# Editing a nanobody against a Streptomyces DUF4260 family protein

Target, a Streptomyces DUF4260 family protein or possibly one domain of it: MRRRTAWTYRTPWGRTLSATAGLAALYAGVRLGGPRDRLLWTCAVLPDVALLYGAASAPTFDPLPRYAVRPYNVLHSPGVPLVLLGAARAVRSRRPAVAACGWLAHIAVDRAWGYGPRAADGSRL

Starting nanobody (VHH): QVQLQESGGGLVQPGGSLRLSCAASGLTSHLYAMSWYRQAPGKERELVATTYSVGDGTQYADSVKGRFTISRDNAKNTVSLQMNSLKPEDTAVYYCNLKELRGGHLAAYWGQGTQVTVSS

Predicted structure:
């Protein structure tokens, strides 16, 4: 299942498409909240801050400690922020849409840099 | 390359105090965590305390709560561990650890350690 999306962070053209998606998400977020919107940029970095706080006691992150694998994968997968974006659009709420844009941009930029989901044992896929 | 320089270890009597310091150089990110670990002879290395470059969060091992205080100076990228009411059980080599998050990648760095001995 996770291997079927590996092209987005393992192939040059897949990483290019991921970078484009990240820029598009940032552009949408800036259009909705402005270039200095704190919610946008907080959500763009928050998945990594959560990782830092949640797993900083581990001696290494390669492999990622087993307790951190599922939270990492959830925070670095587009499912939840896409649902959040869709719901925000359905009720015409601007703030959740800005948050989703920042969060999606983070995930897309990670894919562009070659980072994807972790296996159950914490190793890179 | 991040480098960690530890200082402040030594010999102290039970009930005494020591202050450990760790200075980091070569950081390339504002997102990092600094921790103290310790390892007594014949034991596994254990986490003592952690502080973060963002927010006011701290974590302590149960065995040191109320006696040890971790603090940071983000301007100098320095962390300190104030150790009060020291017990012989606190005798160990204390290691500074830094985890830096850059571009979605986390790197960990270790100091060489400083000896703390609590003995009569």
């Amino acid at each position: 299942m996770r291997r079927r999306t590996a092209w987005t962070y393992r192939t040059p053209w897949g990483r290019t498409l991921s970078a484009t998606a990240g820029l598009a998400a940032l552009y949408a977020g800036v259009r909705l909240g402005g270039p200095r919107d704190r919610l946008l940029w907080t959500c763009a970095v928050l998945p990594d801050v959560a990782l830092l706080y949640g797993a900083a006691s581990a001696p290494t992150f390669d492999p990622l400690p087993r307790y951190a694998v599922r939270p990492y994968n959830v925070l670095h997968s587009p499912g939840v922020p896409l649902v959040l974006l869709g719901a925000a659009r359905a009720v015409r709420s601007r703030r959740p849409a800005v948050a989703a844009c920042g969060w999606l941009a983070h995930i897309a930029v990670d894919r562009a840099w070659g980072y994807g989901p972790r296996a159950a044992d914490g190793s890179r896929l | 390359q991040v480098q960690l320089q530890e200082s402040g270890g030594g010999l102290v009597q039970p009930g005494g105090s020591l202050r450990l310091s760790c200075a980091a150089s070569g950081l390339t990110s504002h997102l990092y965590a600094m921790s103290w670990y310790r390892q007594a002879p014949g034991k596994e290395r254990e986490l003592v305390a952690t502080t973060y470059s963002v927010g006011d969060g701290t974590q302590y091992a149960d065995s040191v709560k109320g006696r040890f205080t971790i603090s940071r100076d983000n301007a100098k990228n320095t962390v300190s561990l104030q150790m009060n009411s020291l017990k012989p059980e606190d005798t160990a080599v204390y290691y500074c650890n830094l985890k830096e998050l850059r571009g979605g990648h986390l790197a960990a760095y270790w100091g060489q350690g400083t000896q703390v001995t609590v003995s009569s």

The site on the target has a helical part, including Asp48, Val49, Leu52, Tyr53 and Tyr72, and a loop part, including Ala56 to Asp62, Tyr115, Arg118 and Arg124. Residues are numbered sequentially along each chain, not by an antibody scheme.

Nothing here is measured in a lab: every structure and every outcome is a computed prediction. Each trial edits the incumbent, the best design so far, and is compared with it. The first incumbent is the starting nanobody, which cannot be placed reliably on the target.

## Trial 1: H105V and L106V

With H105V and L106V in CDR3, predicted affinity decreases. Two adjacent side chains become shorter and β-branched, but neither design docks convincingly, so no lost contact can be identified. The start remains the incumbent.

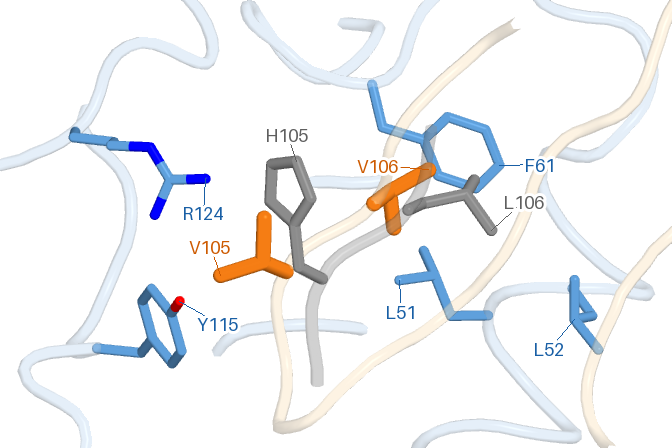
H105V and L106V with target Leu51, Leu52, Phe61, Tyr115 and Arg124, showing old side chains in gray, new ones in orange and target residues in blue. Each close-up shows one of several predicted models, with close polar atoms joined by dashes; some don't hold up in repeat predictions, and the text doesn't count them.

## Trial 2: G103T

G103T is predicted to be deleterious and is dropped. Threonine restricts a CDR3 backbone that glycine leaves flexible, though the binding geometry is too uncertain to confirm this as the cause.

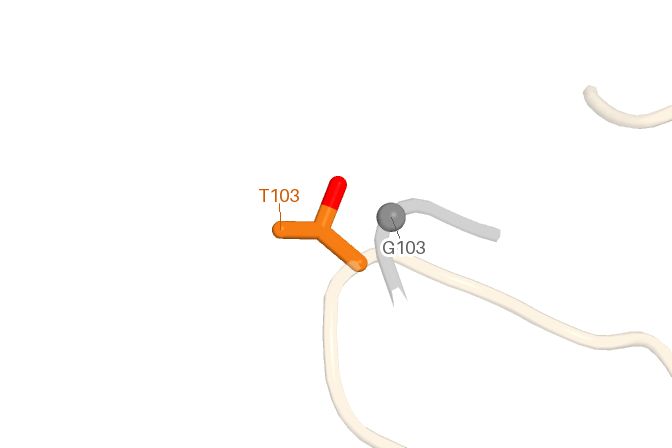
G103T, with the old binder overlaid on the new pose and no target residue near enough to draw.

## Trial 3: Y32V

The CDR1 edit Y32V ranks lower and is not kept. A large aromatic ring gives way to a small aliphatic group, with no dependable contacts to explain the result.

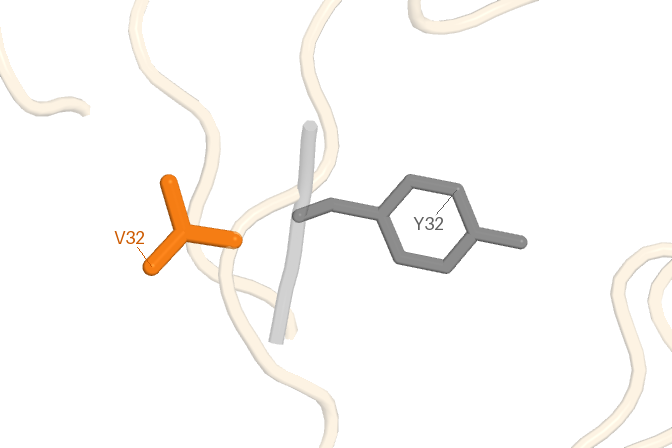
Y32V, with the old binder overlaid on the new pose and no target residue within drawing range.

## Trial 4: V54L

V54L, in CDR2, decreases predicted affinity and is discarded. The side chain stays hydrophobic and grows by one carbon, while the nanobody's placement remains unresolved.

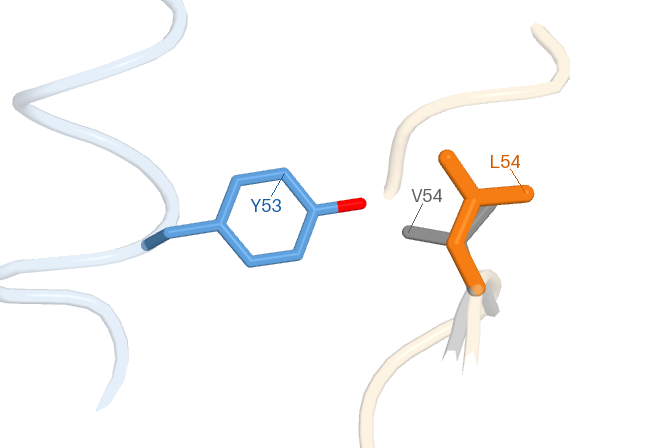
V54L beside target Tyr53, with the old binder overlaid on the new pose.

## Trial 5: Q59H, L101Q and A108P

Together, Q59H in CDR2 and L101Q and A108P in CDR3 rank lower. CDR3 trades a hydrophobic side chain for an amide and gains a rigid proline. With no trustworthy complex the effects cannot be separated, and all three are dropped.

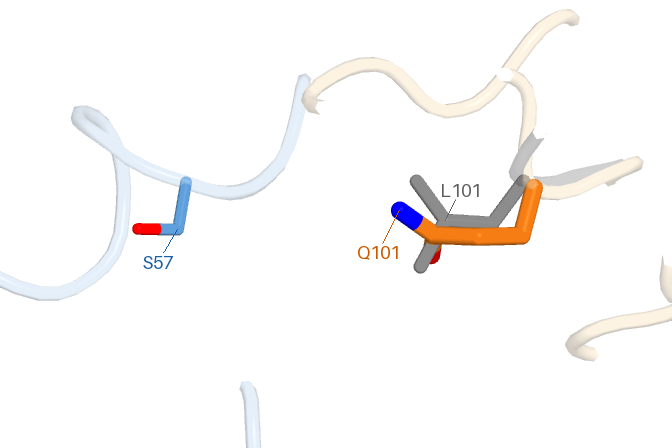
L101Q near target Ser57, with the old binder overlaid on the new pose.

## Trial 6: A33P, Y52F and V54I

A33P in CDR1, with Y52F and V54I in CDR2, is predicted to be neutral. The edits add a proline, remove a hydroxyl and enlarge a branched side chain without settling the pose. Each may be harmless, or their effects may cancel. The incumbent is unchanged.

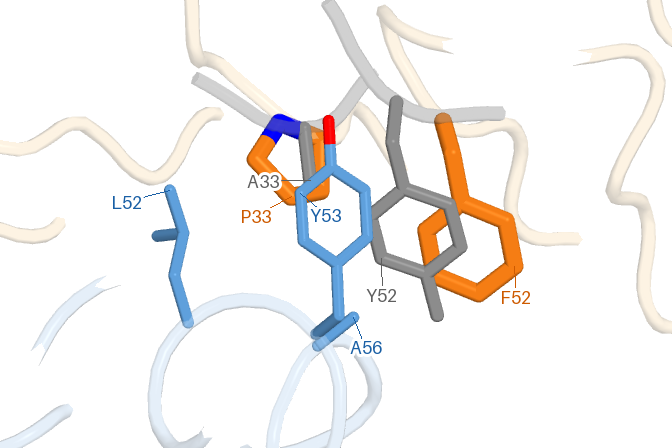
Y52F and A33P with target Leu52, Tyr53 and Ala56.

## Trial 7: Y32F, K99R and G104A

Predicted affinity decreases when Y32F in CDR1 joins K99R and G104A in CDR3. The first two preserve aromatic character and positive charge, respectively, and the third limits backbone freedom. No reliable interface shows which matters, and none is kept.

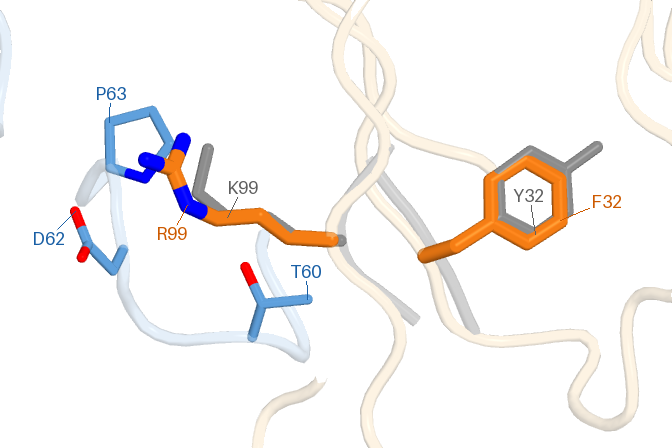
K99R and Y32F with target Thr60, Asp62 and Pro63, the old binder overlaid on the new pose.

## Trial 8: G57I and H105W

G57I in CDR2 and H105W in CDR3 are predicted to be deleterious as a pair. Both add hydrophobic bulk, yet the nanobody still finds no definite seat on the target. They are set aside.

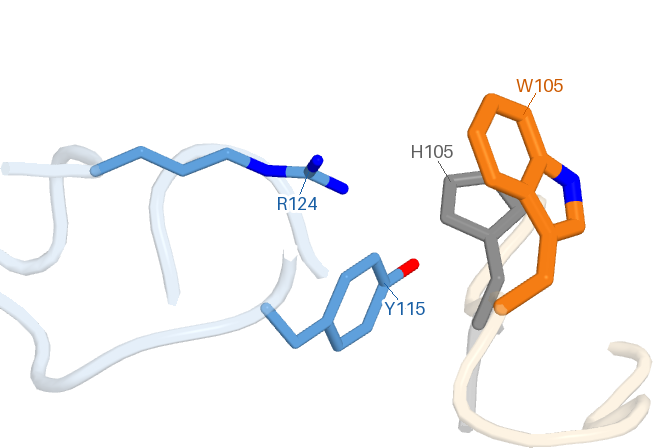
H105W with target Tyr115 and Arg124.

## Trial 9: Y32I and L106N

Combining Y32I and L106N gives a design that ranks lower and is discarded. CDR1 loses a ring and CDR3 becomes more polar. All three variants that replace binder Tyr32 have ranked lower, but no contact explains the pattern.

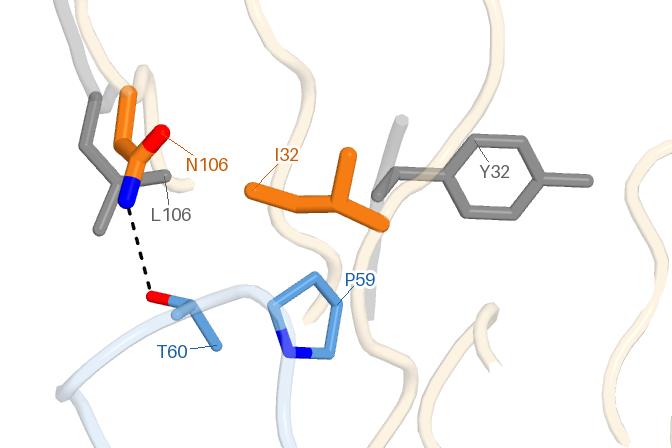
L106N and Y32I with target Pro59 and Thr60, the old binder overlaid on the new pose.

## Trial 10: L31I, Y52V and L101Y

L31I, Y52V and L101Y, one edit in each CDR, decrease predicted affinity. CDR2 gives up an aromatic ring as CDR3 gains one, and the docking is again too doubtful to interpret. The start is still the incumbent.

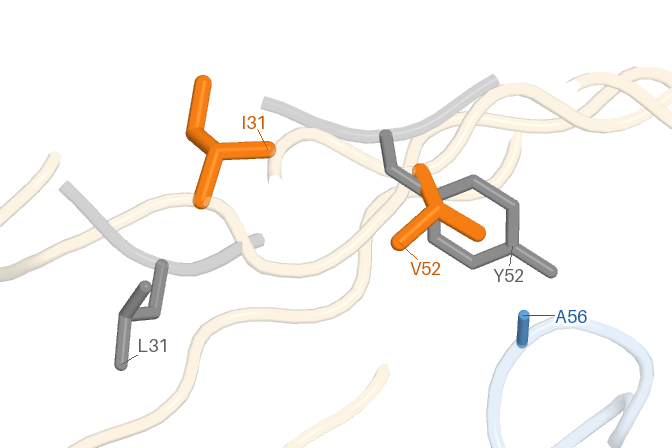
Y52V and L31I near target Ala56, with the old binder overlaid on the new pose.

## Trial 11: L101V

L101V, in CDR3, is predicted to be beneficial, and the variant becomes the incumbent. A well-defined complex now appears, with binder Val101 resting against target Asp48, Leu52 and Phe61.

The leucine and phenylalanine offer a nonpolar surface that suits valine. A compact hydrophobic group may fit here better than the longer leucine, or than the glutamine and tyrosine tried alongside other edits. This is an inference, since the binder's Leu101 has no reliable pose for comparison.

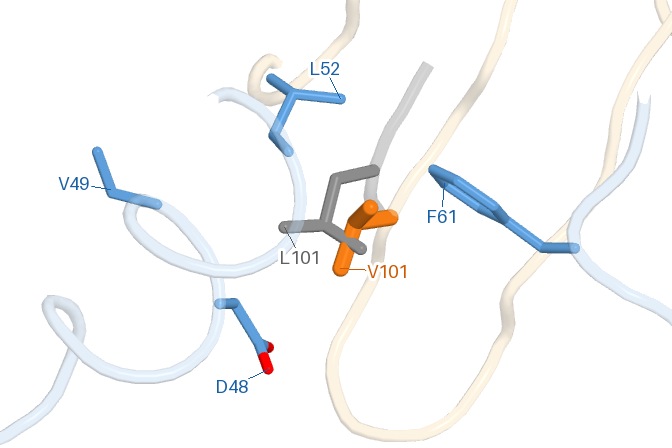
L101V with target Asp48, Val49, Leu52 and Phe61.

## Trial 12: V54A and G104A

With V54A and G104A, predicted affinity decreases sharply, and the incumbent stands. Before the edits, binder Val54 has a backbone hydrogen bond with target Tyr53, and binder Gly104 has one with target Asp110. Afterwards the pose is no longer defined.

Alanine can make the same backbone bonds in principle, so the loss may reflect altered loop shape or packing. Neither edit can be blamed alone.

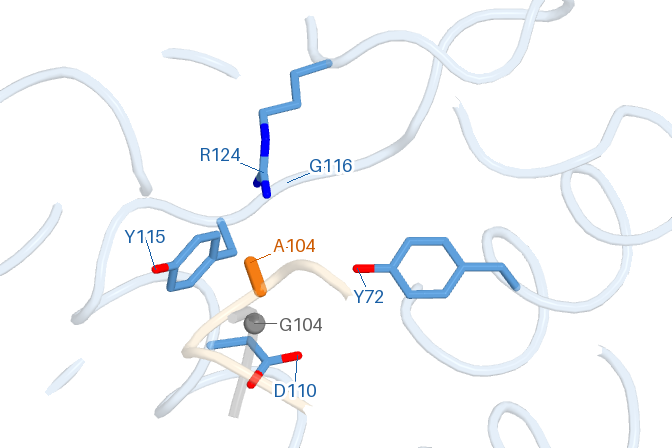
G104A with target Tyr72, Asp110, Tyr115 and Arg124, the variant overlaid on the earlier pose.

## Trial 13: L31A and A108E

L31A and A108E rank far lower and are rejected. In the incumbent, binder Leu31 lies against target Asp48, Val49 and Leu52, and binder Ala108 against target Thr60. The variant has no credible docking arrangement.

Alanine probably cannot cover the helical surface that leucine reaches, while glutamate puts a charge where a methyl group sat. Either could account for the drop.

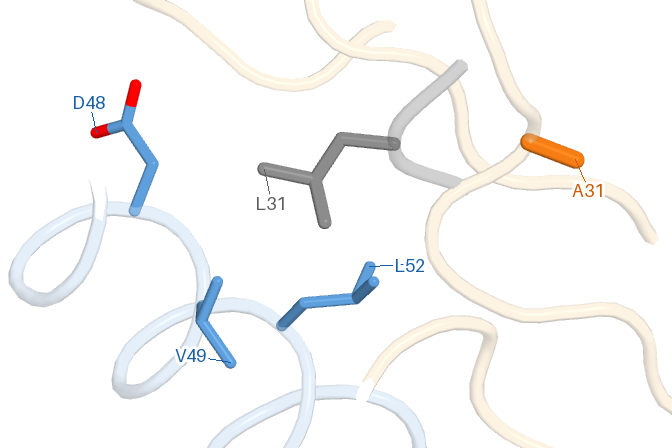
L31A with target Asp48, Val49 and Leu52, the variant overlaid on the earlier pose.

## Trial 14: Y52L, V101N and G103F

The combination of Y52L, V101N and G103F is predicted to be strongly deleterious. Beforehand, binder Tyr52 leans on target Leu52, Tyr53 and Ala56, binder Val101 meets target Asp48, Leu52 and Phe61, and binder Gly103 only grazes target Asp48 and Asp110. The edited nanobody loses this defined placement.

Each edit has a plausible cost: a flat ring is removed, a polar amide faces a largely nonpolar patch, and a bulky ring arrives near two carboxylates. None is carried forward.

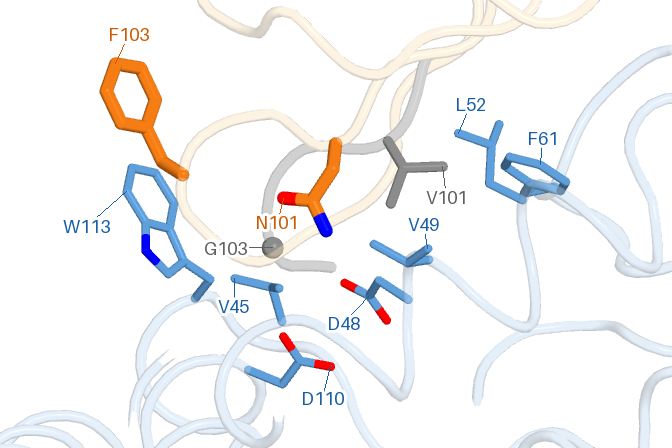
V101N and G103F with target Asp48, Val49, Leu52, Phe61, Asp110 and Trp113.

## Trial 15: D56S and G104D

D56S in CDR2 and G104D in CDR3 greatly increase predicted affinity, and both join Val101 in the new incumbent. Binder position 56 just brushes target Tyr53, whether it is aspartate or serine. Position 104 changes partners: in place of glycine's backbone bond to target Asp110, aspartate forms salt bridges with target Arg118 and Arg124, makes a backbone hydrogen bond with Arg118, and sits against target Tyr72 and Tyr115.

The pose shifts as well. Binder Gly57 gains a backbone hydrogen bond with target Tyr53, and binder Leu106 reaches target Thr60. Binder Leu31 leaves target Val49, binder Ala33 leaves target Leu52, and binder Tyr37 loses its hydrogen bond to the backbone of target Ser57.

A carboxylate paired with arginines is the likeliest source of the gain, and alanine, present at 104 in two lower-ranked variants, offers no such charge. However, G104D is not tested alone, so D56S may contribute.

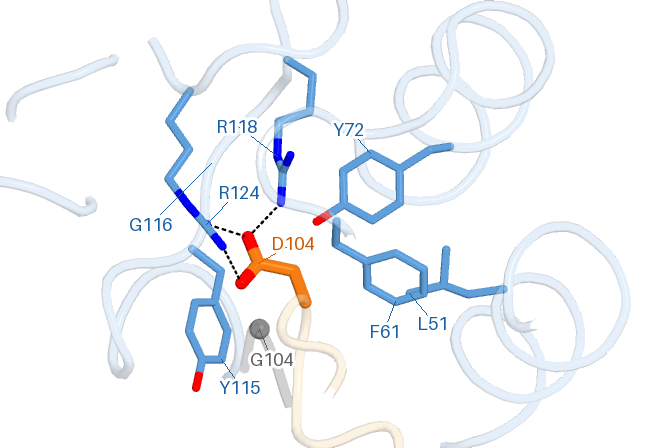
G104D with target Tyr72, Tyr115, Arg118 and Arg124.

## Trial 16: Y52F

On its own, Y52F ranks far lower, so the incumbent keeps its tyrosine. Binder Phe52 retains the ring's contacts with target Leu52 and Tyr53 and adds target Ala56. Elsewhere, binder Leu31, Lys99 and Val101 gain packing with target Val49, Ala56 and Asp48, respectively. But binder Val101 loses target Phe61, binder His105 loses target Tyr115, and binder Leu106 loses target Thr60.

The local contacts do not explain so large a drop, since no hydrogen bond is seen for the removed hydroxyl. The cost may lie in CDR3's looser hold on the target loops.

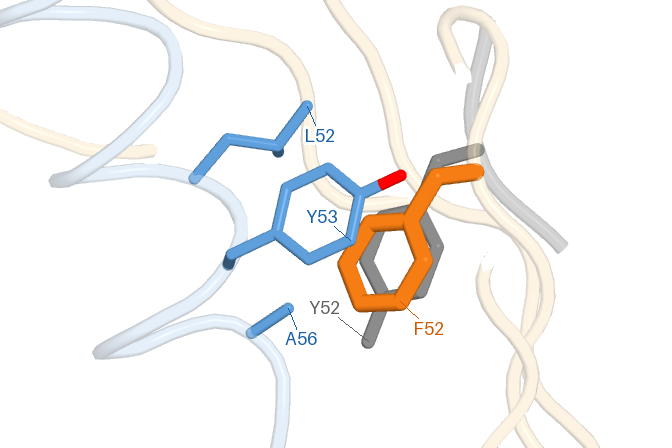
Y52F with target Leu52, Tyr53 and Ala56.

## Trial 17: Y52F, K99R and A107S

Predicted affinity increases with Y52F, K99R and A107S, and all three enter the incumbent. Binder Phe52 contacts target Leu52 and Tyr53 as the tyrosine does. In CDR3, Arg99 keeps the lysine's hydrogen bonds to the backbone of target Ala56 and Ala58 and also lies along target Ser57. Binder position 107 has no persistent target contact as alanine or serine.

Since Y52F alone ranks far lower, K99R, A107S or both must make the difference. Arginine's broad guanidinium group is well suited to backbone carbonyls and may steady this loop contact. Still, K99R is never isolated, and it is also part of the lower-ranked trial 7 variant, so any benefit may depend on context.

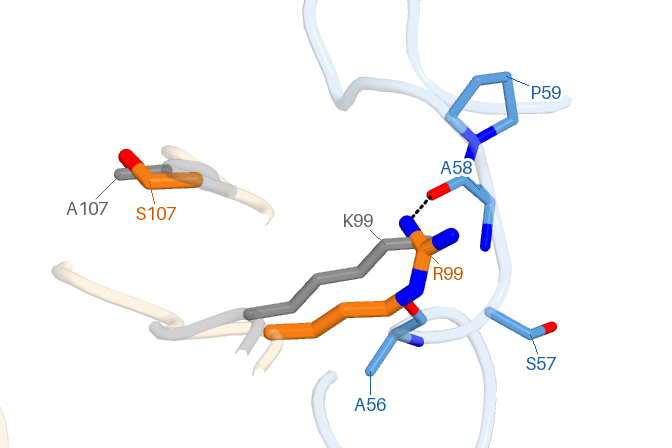
K99R and A107S with target Ala56, Ser57, Ala58 and Pro59.

## Trial 18: F52Y, R99K and L106F

F52Y, R99K and L106F are predicted to be strongly deleterious and are not adopted. In the incumbent, binder Phe52 meets target Leu52 and Tyr53, binder Arg99 holds the target backbone at Ala56 and Ala58, and binder Leu106 nestles against target Ala56, Thr60 and Phe61. The variant cannot be positioned with confidence.

Two edits restore residues that support a defined complex in trial 15, which points to L106F: a rigid ring may not fit where leucine does. The variant also carries Ser107, however, so the attribution is tentative.

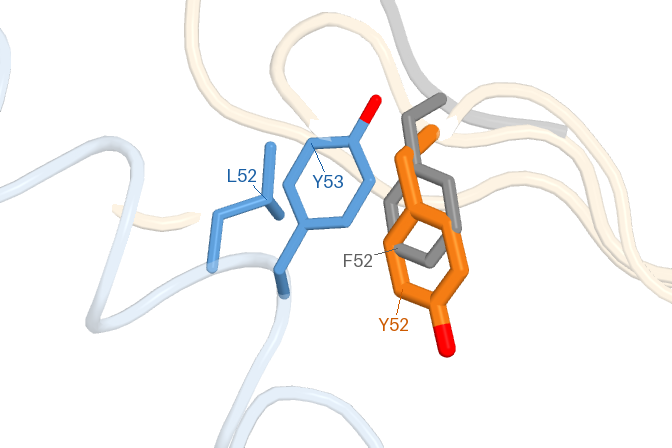
F52Y with target Leu52 and Tyr53, the variant overlaid on the earlier pose.

## The best design

The trial 17 design is the best overall, carrying Y52F, D56S, K99R, L101V, G104D and A107S. It ranks far higher than the start and has a confidently predicted interface.

Final sequence: QVQLQESGGGLVQPGGSLRLSCAASGLTSHLYAMSWYRQAPGKERELVATTFSVGSGTQYADSVKGRFTISRDNAKNTVSLQMNSLKPEDTAVYYCNLREVRGDHLSAYWGQGTQVTVSS

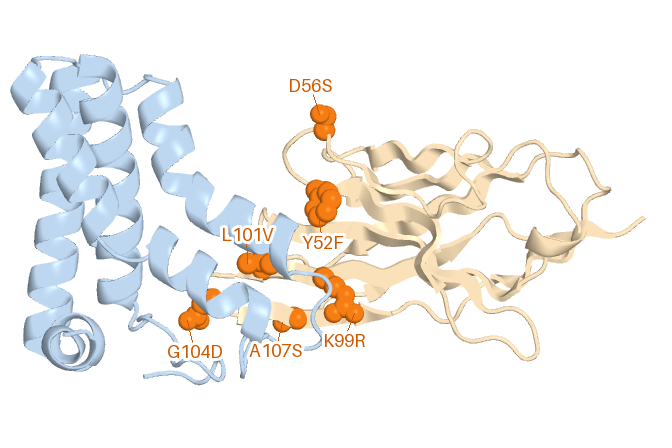
The whole final complex, with the target pale blue, the binder pale orange and side chains that differ from the start as orange spheres.

## What this target wants from a binder

The predictions favor a CDR3 that joins nonpolar packing to charge pairing. Binder position 101 suits a compact hydrophobic side chain against target Leu52 and Phe61, and valine there is the only edit predicted to help by itself. Position 104 appears to suit an aspartate facing target Arg118 and Arg124, with binder His105 beside it contacting target Tyr115 and hydrogen bonding to Arg124. Along the target loop, the favored residues are arginine at binder 99, bonding to the backbone of Ala56 and Ala58, and leucine at binder 106, against Ala56, Thr60 and Phe61.

The other CDRs cover the helical surface. Binder Leu31 meets target Asp48, and an aromatic ring at binder 52 meets target Leu52 and Tyr53. Binder Val54 rests on target Val49 and, like binder Gly57, has a backbone hydrogen bond with target Tyr53.

The predictions argue against phenylalanine at binder 52 without the accompanying Arg99 and Ser107. They also disfavor polar or bulky residues at 101, alanine at 31, 54 or 104, and replacing Tyr32, Gly103, His105 or Leu106. Most of these cautions come from combined edits or uncertain poses, so they are tendencies to test one position at a time.